# Designing a minibinder against an MpsC domain protein

The target is the Na+-translocating membrane potential-generating system MpsC domain-containing protein of Paenibacillus oryzisoli.

Target sequence: MKREVGFNEILRKIRKDLFGKGPERIHTKFVDNMAVSILYGNMTHSEKFMSQHENGRQMIDEARTKWIRTICLGDDYKPILERYMTNKLVHTFLDFKIEEDMAVSVLVFENKIDLD

Starting binder: MSEEKKREFFRALMEEVGEEYEPEFREFYADRKAAGDEGSYEEILEQFVREKLFGEKPFLYDFYKNN

Backbone model:
């Protein structure tokens, strides 16, 4: 089994736990010590409603970029990722494009990720 | 946010429960009925939204209250 498959399932579980819904599709590539992922179909019904309002769009952006990074990749989920990857997670970068319902993440690990 | 828009938002939250939280809500509902809650299905569903969705995703509550 490709390491990407298990990695994607951990990402899916994290997002389902936090937002109630996991993404519909995930594509991940490992590049040296980085896991680069694009995730589609993330938004819930409540988020789709909120996106019709400027303040709501700002709140979604904060939740899908900053809040998830602070809470999700802390003590609760970081060890799960690190154990699966046998590699320490050093940095996280996230962004979200509401119009495309598309998230992007770059998870930077301490060492080169073995096998693509 | 007008009262009509708040009702629309709350309706979207209830739909989200049915699609994403159905097993959790069924358990919540059963627990409430076992404890003697006489509320209707919709009343208990509303309480689930307030306790679980707003509790677990504070930005939803902030949006509901401040917009």
């Amino acid at each position: 089994m490709k390491r990407e498959v298990g990695f994607n399932e951990i990402l899916r579980k994290i997002r389902k736990d936090l937002f109630g819904k996991g993404p519909e599709r995930i594509h991940t590539k490992f590049v040296d010590n980085m896991a680069v992922s694009i995730l589609y179909g993330n938004m819930t019904h409540s988020e789709k409603f909120m996106s019709q309002h400027e303040n709501g769009r700002q709140m979604i952006d904060e939740a899908r970029t900053k809040w998830i990074r602070t809470i999700c990749l802390g003590d609760d989920y970081k060890p799960i990722l690190e154990r699966y990857m046998t590699n320490k997670l050093v940095h996280t970068f996230l962004d979200f494009k509401i119009e495309e319902d598309m998230a992007v993440s770059v998870l930077v690990f301490e060492n080169k990720i073995d096998l693509d | 946010m007008s009262e009509e828009k708040k009702r629309e938002f709350f309706r979207a939250l209830m739909e989200e429960v049915g699609e994403e939280y159905e097993p959790e809500f069924r358990e919540f509902y059963a627990d409430r009925k076992a404890a003697g809650d006489e509320g209707s299905y919709e009343e208990i569903l509303e309480q689930f939204v307030r306790e679980k969705l707003f509790g677990e995703k504070p930005f939803l509550y902030d949006f509901y209250k401040n917009n």

All structures and binding outcomes here are computed, not measured.

## Glutamate 20 to tyrosine, phenylalanine 59 to tyrosine

Problem: Determine whether this variant retains, exceeds or falls short of the starting binder's binding.

Solution: It is predicted to exceed it and becomes the working design. The starting binder has no reliable placement on the target. Now Tyr20, in the binder's first helix, lies against target Gly20, Lys21, Thr44 and His45. Tyr59, in the third helix, meets target Phe19, Met50, Ala63 and Trp67, and hydrogen-bonds to Glu47. Tyrosine suits a greasy patch with a polar edge, though neither change can take sole credit.

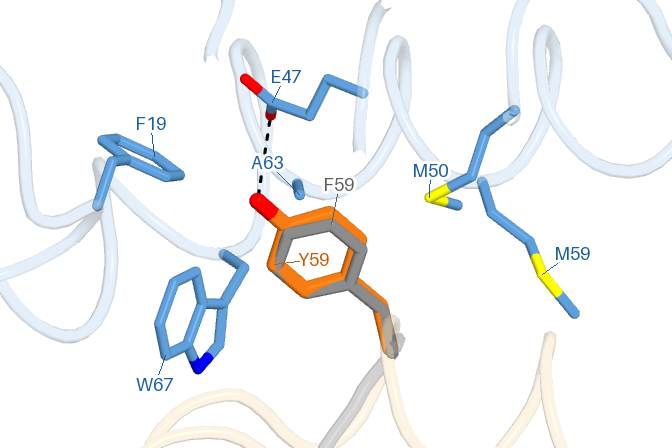
Phenylalanine 59 to tyrosine near target Phe19, Glu47, Met50 and Trp67, with the old side chain gray, the new one orange and target residues blue. The close-ups each come from a single predicted structure, whose polar contacts are dashed; the description keeps to bonds found in a majority of the models.

## Glutamate 15 to asparagine, glutamate 16 to asparagine

Problem: Report the expected binding outcome of this pair relative to the working design.

Solution: Likely impaired, so both glutamates stay. In the first helix, Glu15 rests on target His45, while Glu16 hydrogen-bonds to target Thr44 and Ser46, including the Ser46 backbone. The variant cannot be placed reliably, perhaps because the shorter, uncharged asparagine cannot reproduce those bonds.

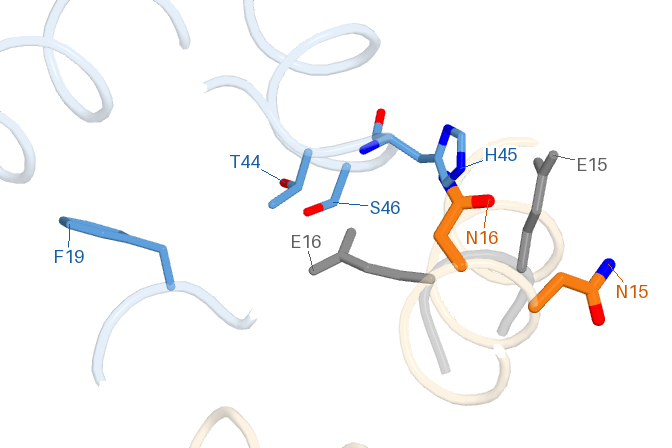
Both asparagine changes, overlaid on the earlier pose near target Thr44, His45 and Ser46.

## Glutamate 56 to alanine, asparagine 66 to glutamine

Problem: Rate these changes for their effect on binding.

Solution: Beneficial, most likely, and both are kept. In the second helix, Glu56 only grazes target Trp67, and Ala56 grazes Leu18 as well. In the third, Gln66 just reaches target Asn55 and Met59, where Asn66 has no lasting contact. Elsewhere, binder Tyr21 gains a hydrogen bond to the target's Phe19 backbone, and binder Phe63 meets target Asn55. Removing a charge beside hydrophobic residues may help, as may glutamine's longer reach.

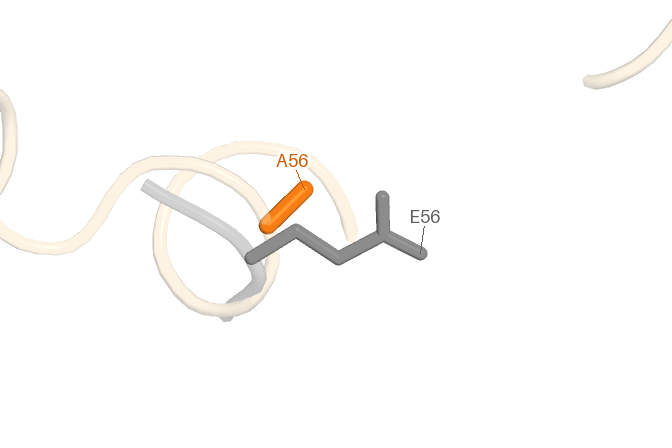
Glutamate 56 to alanine, with no target residue near enough to draw.

## Tyrosine 20 to aspartate

Problem: Does tyrosine 20 to aspartate hurt binding?

Solution: No, it is predicted to help greatly, and it is kept. Asp20 still touches target Gly20 and Lys21 but gives up Thr44 and His45. Binder Tyr59 gains target Met59, while binder Glu16 loses His45 and Tyr21 loses its bond to Phe19. A small acid may suit this target loop better than a ring, given Lys21's positive charge.

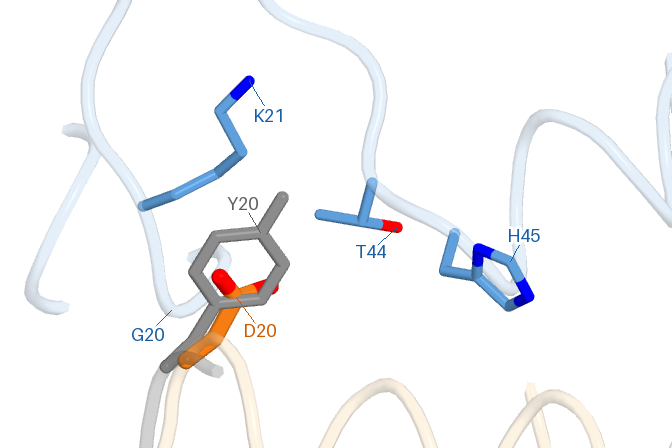
Tyrosine 20 to aspartate beside target Gly20, Lys21, Thr44 and His45.

## Alanine 12 to arginine

Problem: Say plainly whether alanine 12 to arginine helps or harms binding.

Solution: It harms predicted binding severely and is dropped. Ala12, in the first helix, lightly brushes target His45 and Phe49. With arginine, no dependable binding position emerges, suggesting too little room for a long, charged side chain.

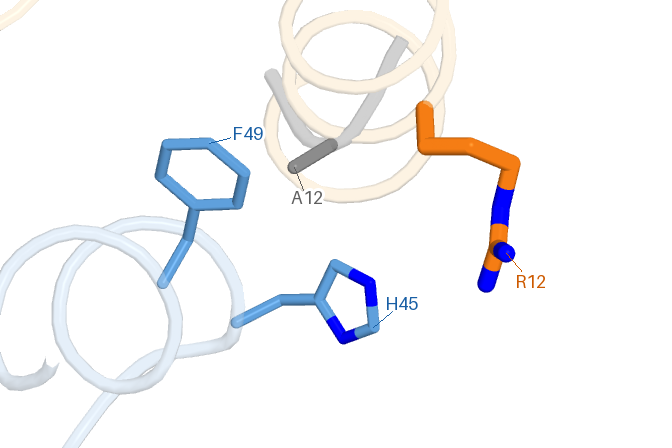
Alanine 12 to arginine, overlaid on the earlier pose near target His45 and Phe49.

## Lysine 5 to asparagine, glutamate 16 to lysine, glutamate 19 to aspartate, lysine 57 to arginine

Problem: Are these changes likely to make the binder stickier?

Solution: No, likely far less sticky, and none is kept. In the working design, Lys5 grazes target Phe49, Glu19 grazes target His45, and the loop residue Lys57 hydrogen-bonds to the target's Phe19 backbone. The variant's placement is uncertain. Reversing the charge at 16 is a plausible cause, since lysine cannot accept Glu16's hydrogen bonds, but the other changes may contribute.

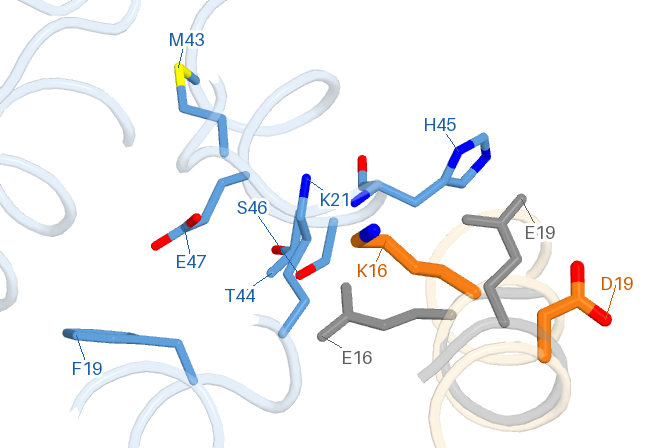
Glutamate 16 to lysine and glutamate 19 to aspartate, overlaid on the earlier pose near target Thr44, His45 and Ser46.

## Tyrosine 59 to arginine

Problem: Determine whether tyrosine 59 to arginine retains, exceeds or falls short of the working design's binding.

Solution: It falls far short in the prediction, so tyrosine stays. Tyr59 sits among target Phe19, Met50, Met59, Ala63 and Trp67 and bonds to Glu47. Arginine could in principle pair with Glu47, yet no reliable complex results. This largely hydrophobic patch probably disfavors a charge in place of the ring.

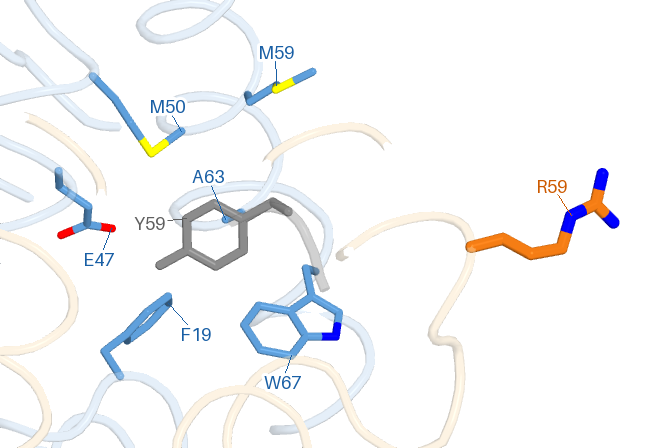
Tyrosine 59 to arginine, overlaid on the earlier pose near target Phe19, Glu47, Met50 and Trp67.

## Alanine 56 to threonine, lysine 57 to asparagine

Problem: Report the expected binding outcome of this pair.

Solution: Likely much impaired, and both are discarded. Ala56 skims target Leu18 and Trp67, while Lys57 lies along target Phe19 and bonds to its backbone. The variant has no trustworthy placement. Asparagine may be too short to replace lysine, or the branched threonine may fit poorly at the end of the helix.

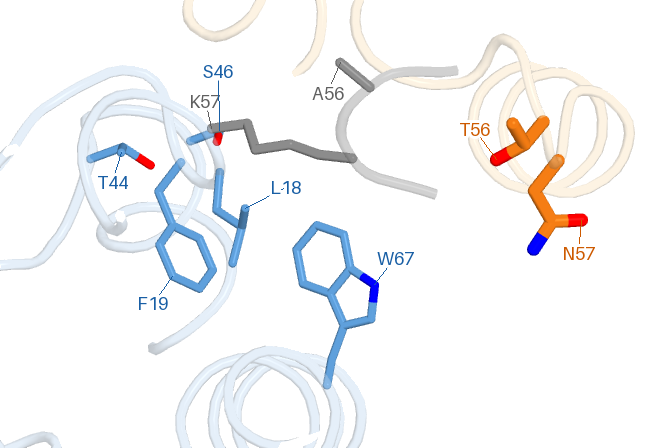
Alanine 56 to threonine and lysine 57 to asparagine, overlaid on the earlier pose near target Leu18, Phe19 and Trp67.

## Aspartate 20 to phenylalanine

Problem: Rate aspartate 20 to phenylalanine for its effect on binding.

Solution: Very harmful, most likely, so aspartate stays. The modelled binder shifts, and binder Glu15 loses target His45. Phe20 leaves target Gly20 and Lys21 for Asp95, Phe96, Lys97, Met102, Ala103 and Val104, with a backbone hydrogen bond to Lys97. An exposed hydrophobic ring may favor a competing surface, and new contacts need not mean a better design.

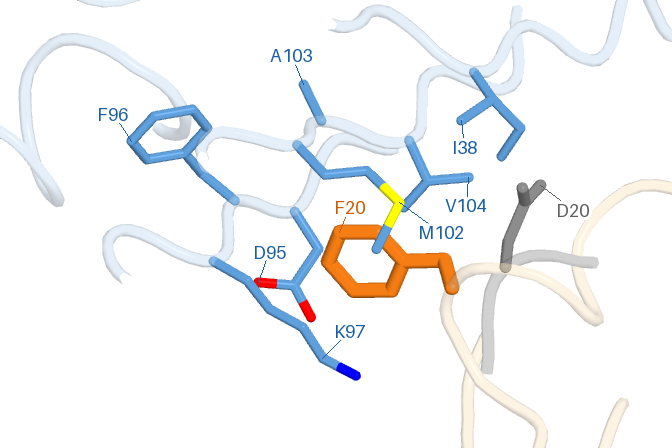
Aspartate 20 to phenylalanine near target Phe96, Lys97, Met102 and Val104, with the old binder laid onto the new pose.

## Lysine 5 to methionine, glutamate 16 to histidine

Problem: Do these changes hurt binding?

Solution: Yes, they are predicted to hurt it badly, and neither is kept. The variant cannot be positioned with confidence. Lys5 only brushes target Phe49, so the likelier cause is histidine's ring replacing the carboxylate that bonds to target Thr44 and Ser46.

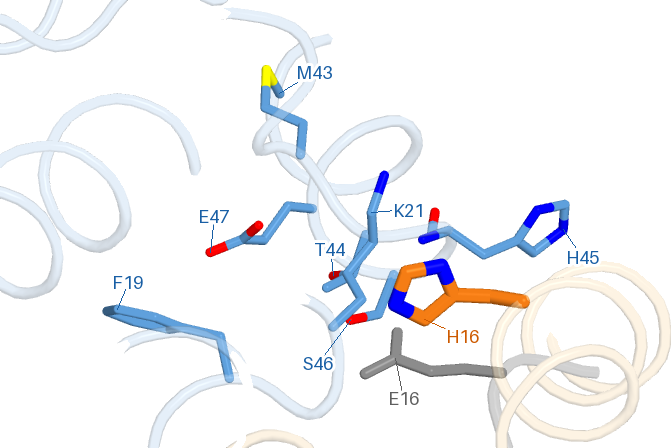
Glutamate 16 to histidine, overlaid on the earlier pose near target Thr44, His45 and Ser46.

## Alanine 12 to arginine, tyrosine 59 to phenylalanine

Problem: Say plainly whether this pair helps or harms binding.

Solution: It harms predicted binding greatly and is dropped. No reliable placement remains. Phenylalanine lacks the hydroxyl that bonds to target Glu47, but Arg12, near target His45 and Phe49, is already very damaging alone. This variant therefore cannot show what the hydroxyl is worth.

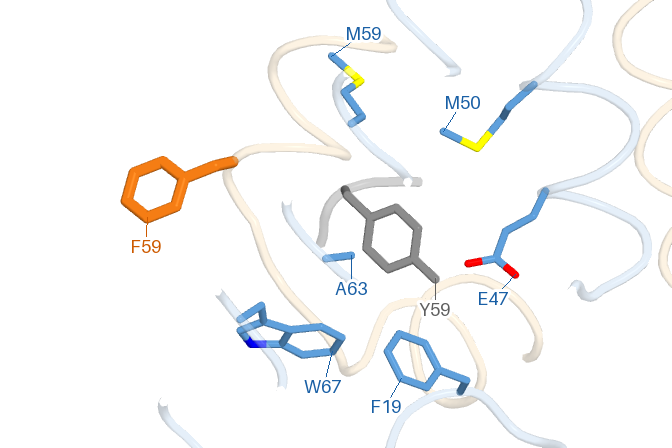
Tyrosine 59 to phenylalanine, overlaid on the earlier pose near target Phe19, Glu47, Met50 and Trp67.

## Phenylalanine 63 to histidine

Problem: Is phenylalanine 63 to histidine likely to make the binder stickier?

Solution: No, likely much less sticky, so phenylalanine stays. From the third helix, Phe63 nestles among target Phe49, Met50, His53, Asn55, Gly56 and Met59. With histidine the placement becomes uncertain, probably because a smaller, polar ring fills this hydrophobic hollow poorly.

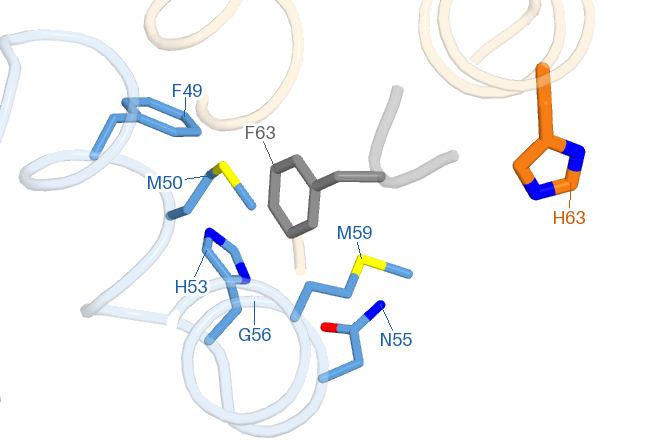
Phenylalanine 63 to histidine, overlaid on the earlier pose near target Phe49, Met50, His53 and Met59.

## Methionine 1 to serine, glycine 18 to leucine

Problem: Determine whether this variant retains, exceeds or falls short of the working design's binding.

Solution: It is expected to fall far short and is set aside, with no dependable placement. Met1, at the binder's tip, covers target Phe49, which the small, polar serine may leave exposed. Gly18, in the first helix, has no lasting target contact, so the contacts cannot explain any effect of leucine there.

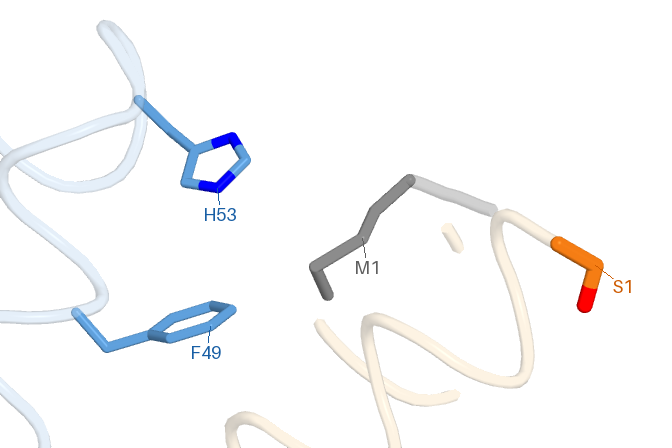
Methionine 1 to serine, overlaid on the earlier pose near target Phe49 and His53.

## Phenylalanine 10 to methionine, glutamate 15 to lysine, glycine 39 to serine, aspartate 62 to glutamate

Problem: Report the expected binding outcome of these changes.

Solution: Likely improved, and all are kept. Position 10, in the first helix, and position 39, in a loop, make no lasting target contact before or after. Lys15 rests on target His45 as Glu15 does, so an acid seems unnecessary there. In the third helix, Glu62 touches target Met59 more lightly than Asp62 does, while binder Leu13 gains target Ser46. These small shifts do not clearly explain the gain.

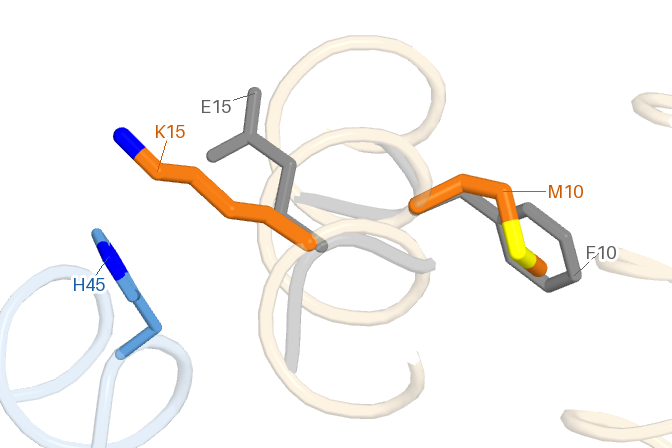
Glutamate 15 to lysine and phenylalanine 10 to methionine, shown with target His45.

## Tyrosine 59 to glutamate

Problem: Rate tyrosine 59 to glutamate for its effect on binding.

Solution: Harmful, most likely, so tyrosine stays. Of the ring's target partners, Glu59 keeps only Ala63, losing Phe19, Glu47, Met50, Met59 and Trp67. Binder Leu13 also loses Ser46, and Phe63 loses Asn55. Like arginine, glutamate probably suits the greasy patch poorly, and it may also repel Glu47.

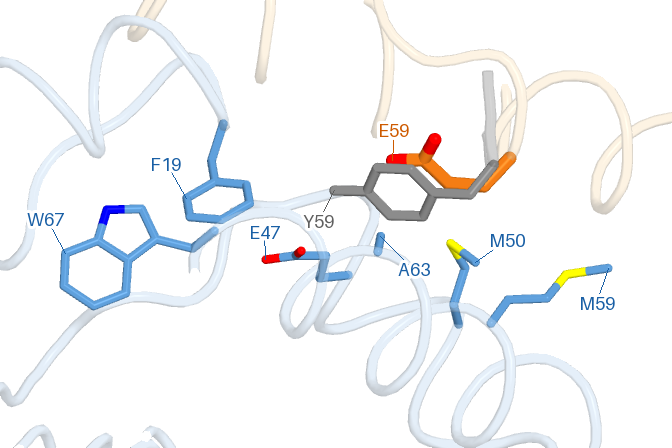
Tyrosine 59 to glutamate near target Phe19, Glu47, Met50, Ala63 and Trp67.

## Glutamate 16 to valine, glutamine 66 to isoleucine

Problem: Do these changes hurt binding?

Solution: Yes, predicted binding suffers greatly, and neither is kept. In the working design, Glu16 hydrogen-bonds to target Thr44 and Ser46, and Gln66 to target Asn55. Neither hydrophobic replacement can make such side-chain bonds, which may explain why the variant cannot be placed reliably.

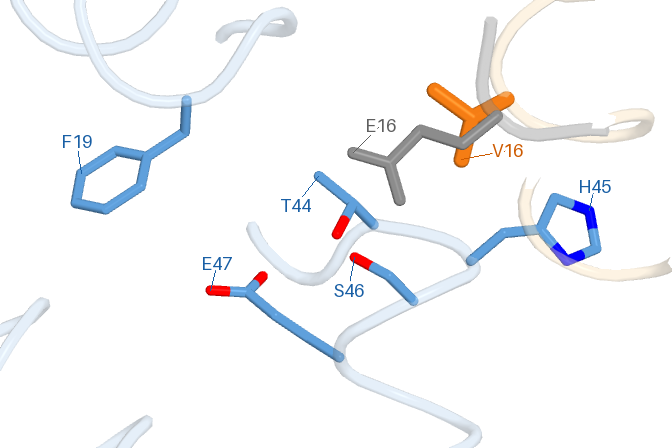
Glutamate 16 to valine, overlaid on the earlier pose near target Thr44, His45 and Ser46.

## The resulting design

The best design carries Met10, Lys15, Asp20, Ser39, Ala56, Tyr59, Glu62 and Gln66. It is predicted to bind far better than the starting binder, with a confidently modelled interface.

Final binder: MSEEKKREFMRALMKEVGEDYEPEFREFYADRKAAGDESSYEEILEQFVREKLFGAKPYLYEFYKQN

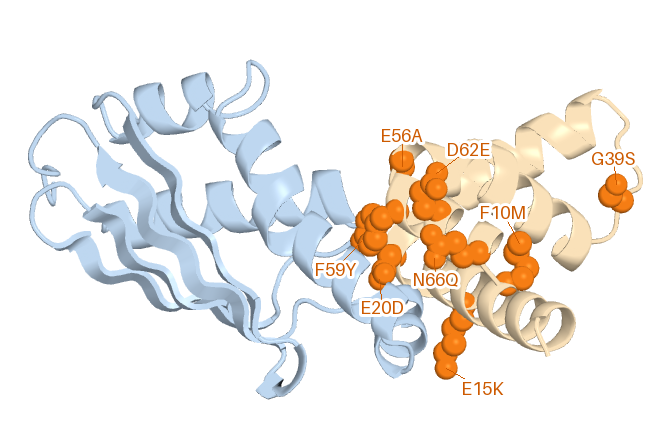
The final complex, with the target pale blue, the binder pale orange and side chains that differ from the start as orange spheres.

## What this target wants

The predictions favor aromatic anchors on the binder's third helix. Tyr59 covers the target patch around Phe19, Met50 and Trp67 and bonds to Glu47, while Phe63 fills the hollow by Phe49 and Met59. Binder Phe9 adds hydrophobic contact with target Phe49 and Met50.

Around these anchors, they favor polar side chains: Asp20 beside target Lys21, Glu16 bonding to Thr44 and Ser46, Glu19 to His45, Lys57 to the Phe19 backbone and Gln66 to Asn55. Every variant replacing Glu16 or Lys57 fares worse, though always with other changes present.

They disfavor a charge at binder position 59, histidine at 63, an aromatic ring at 20 and arginine in place of the small Ala12.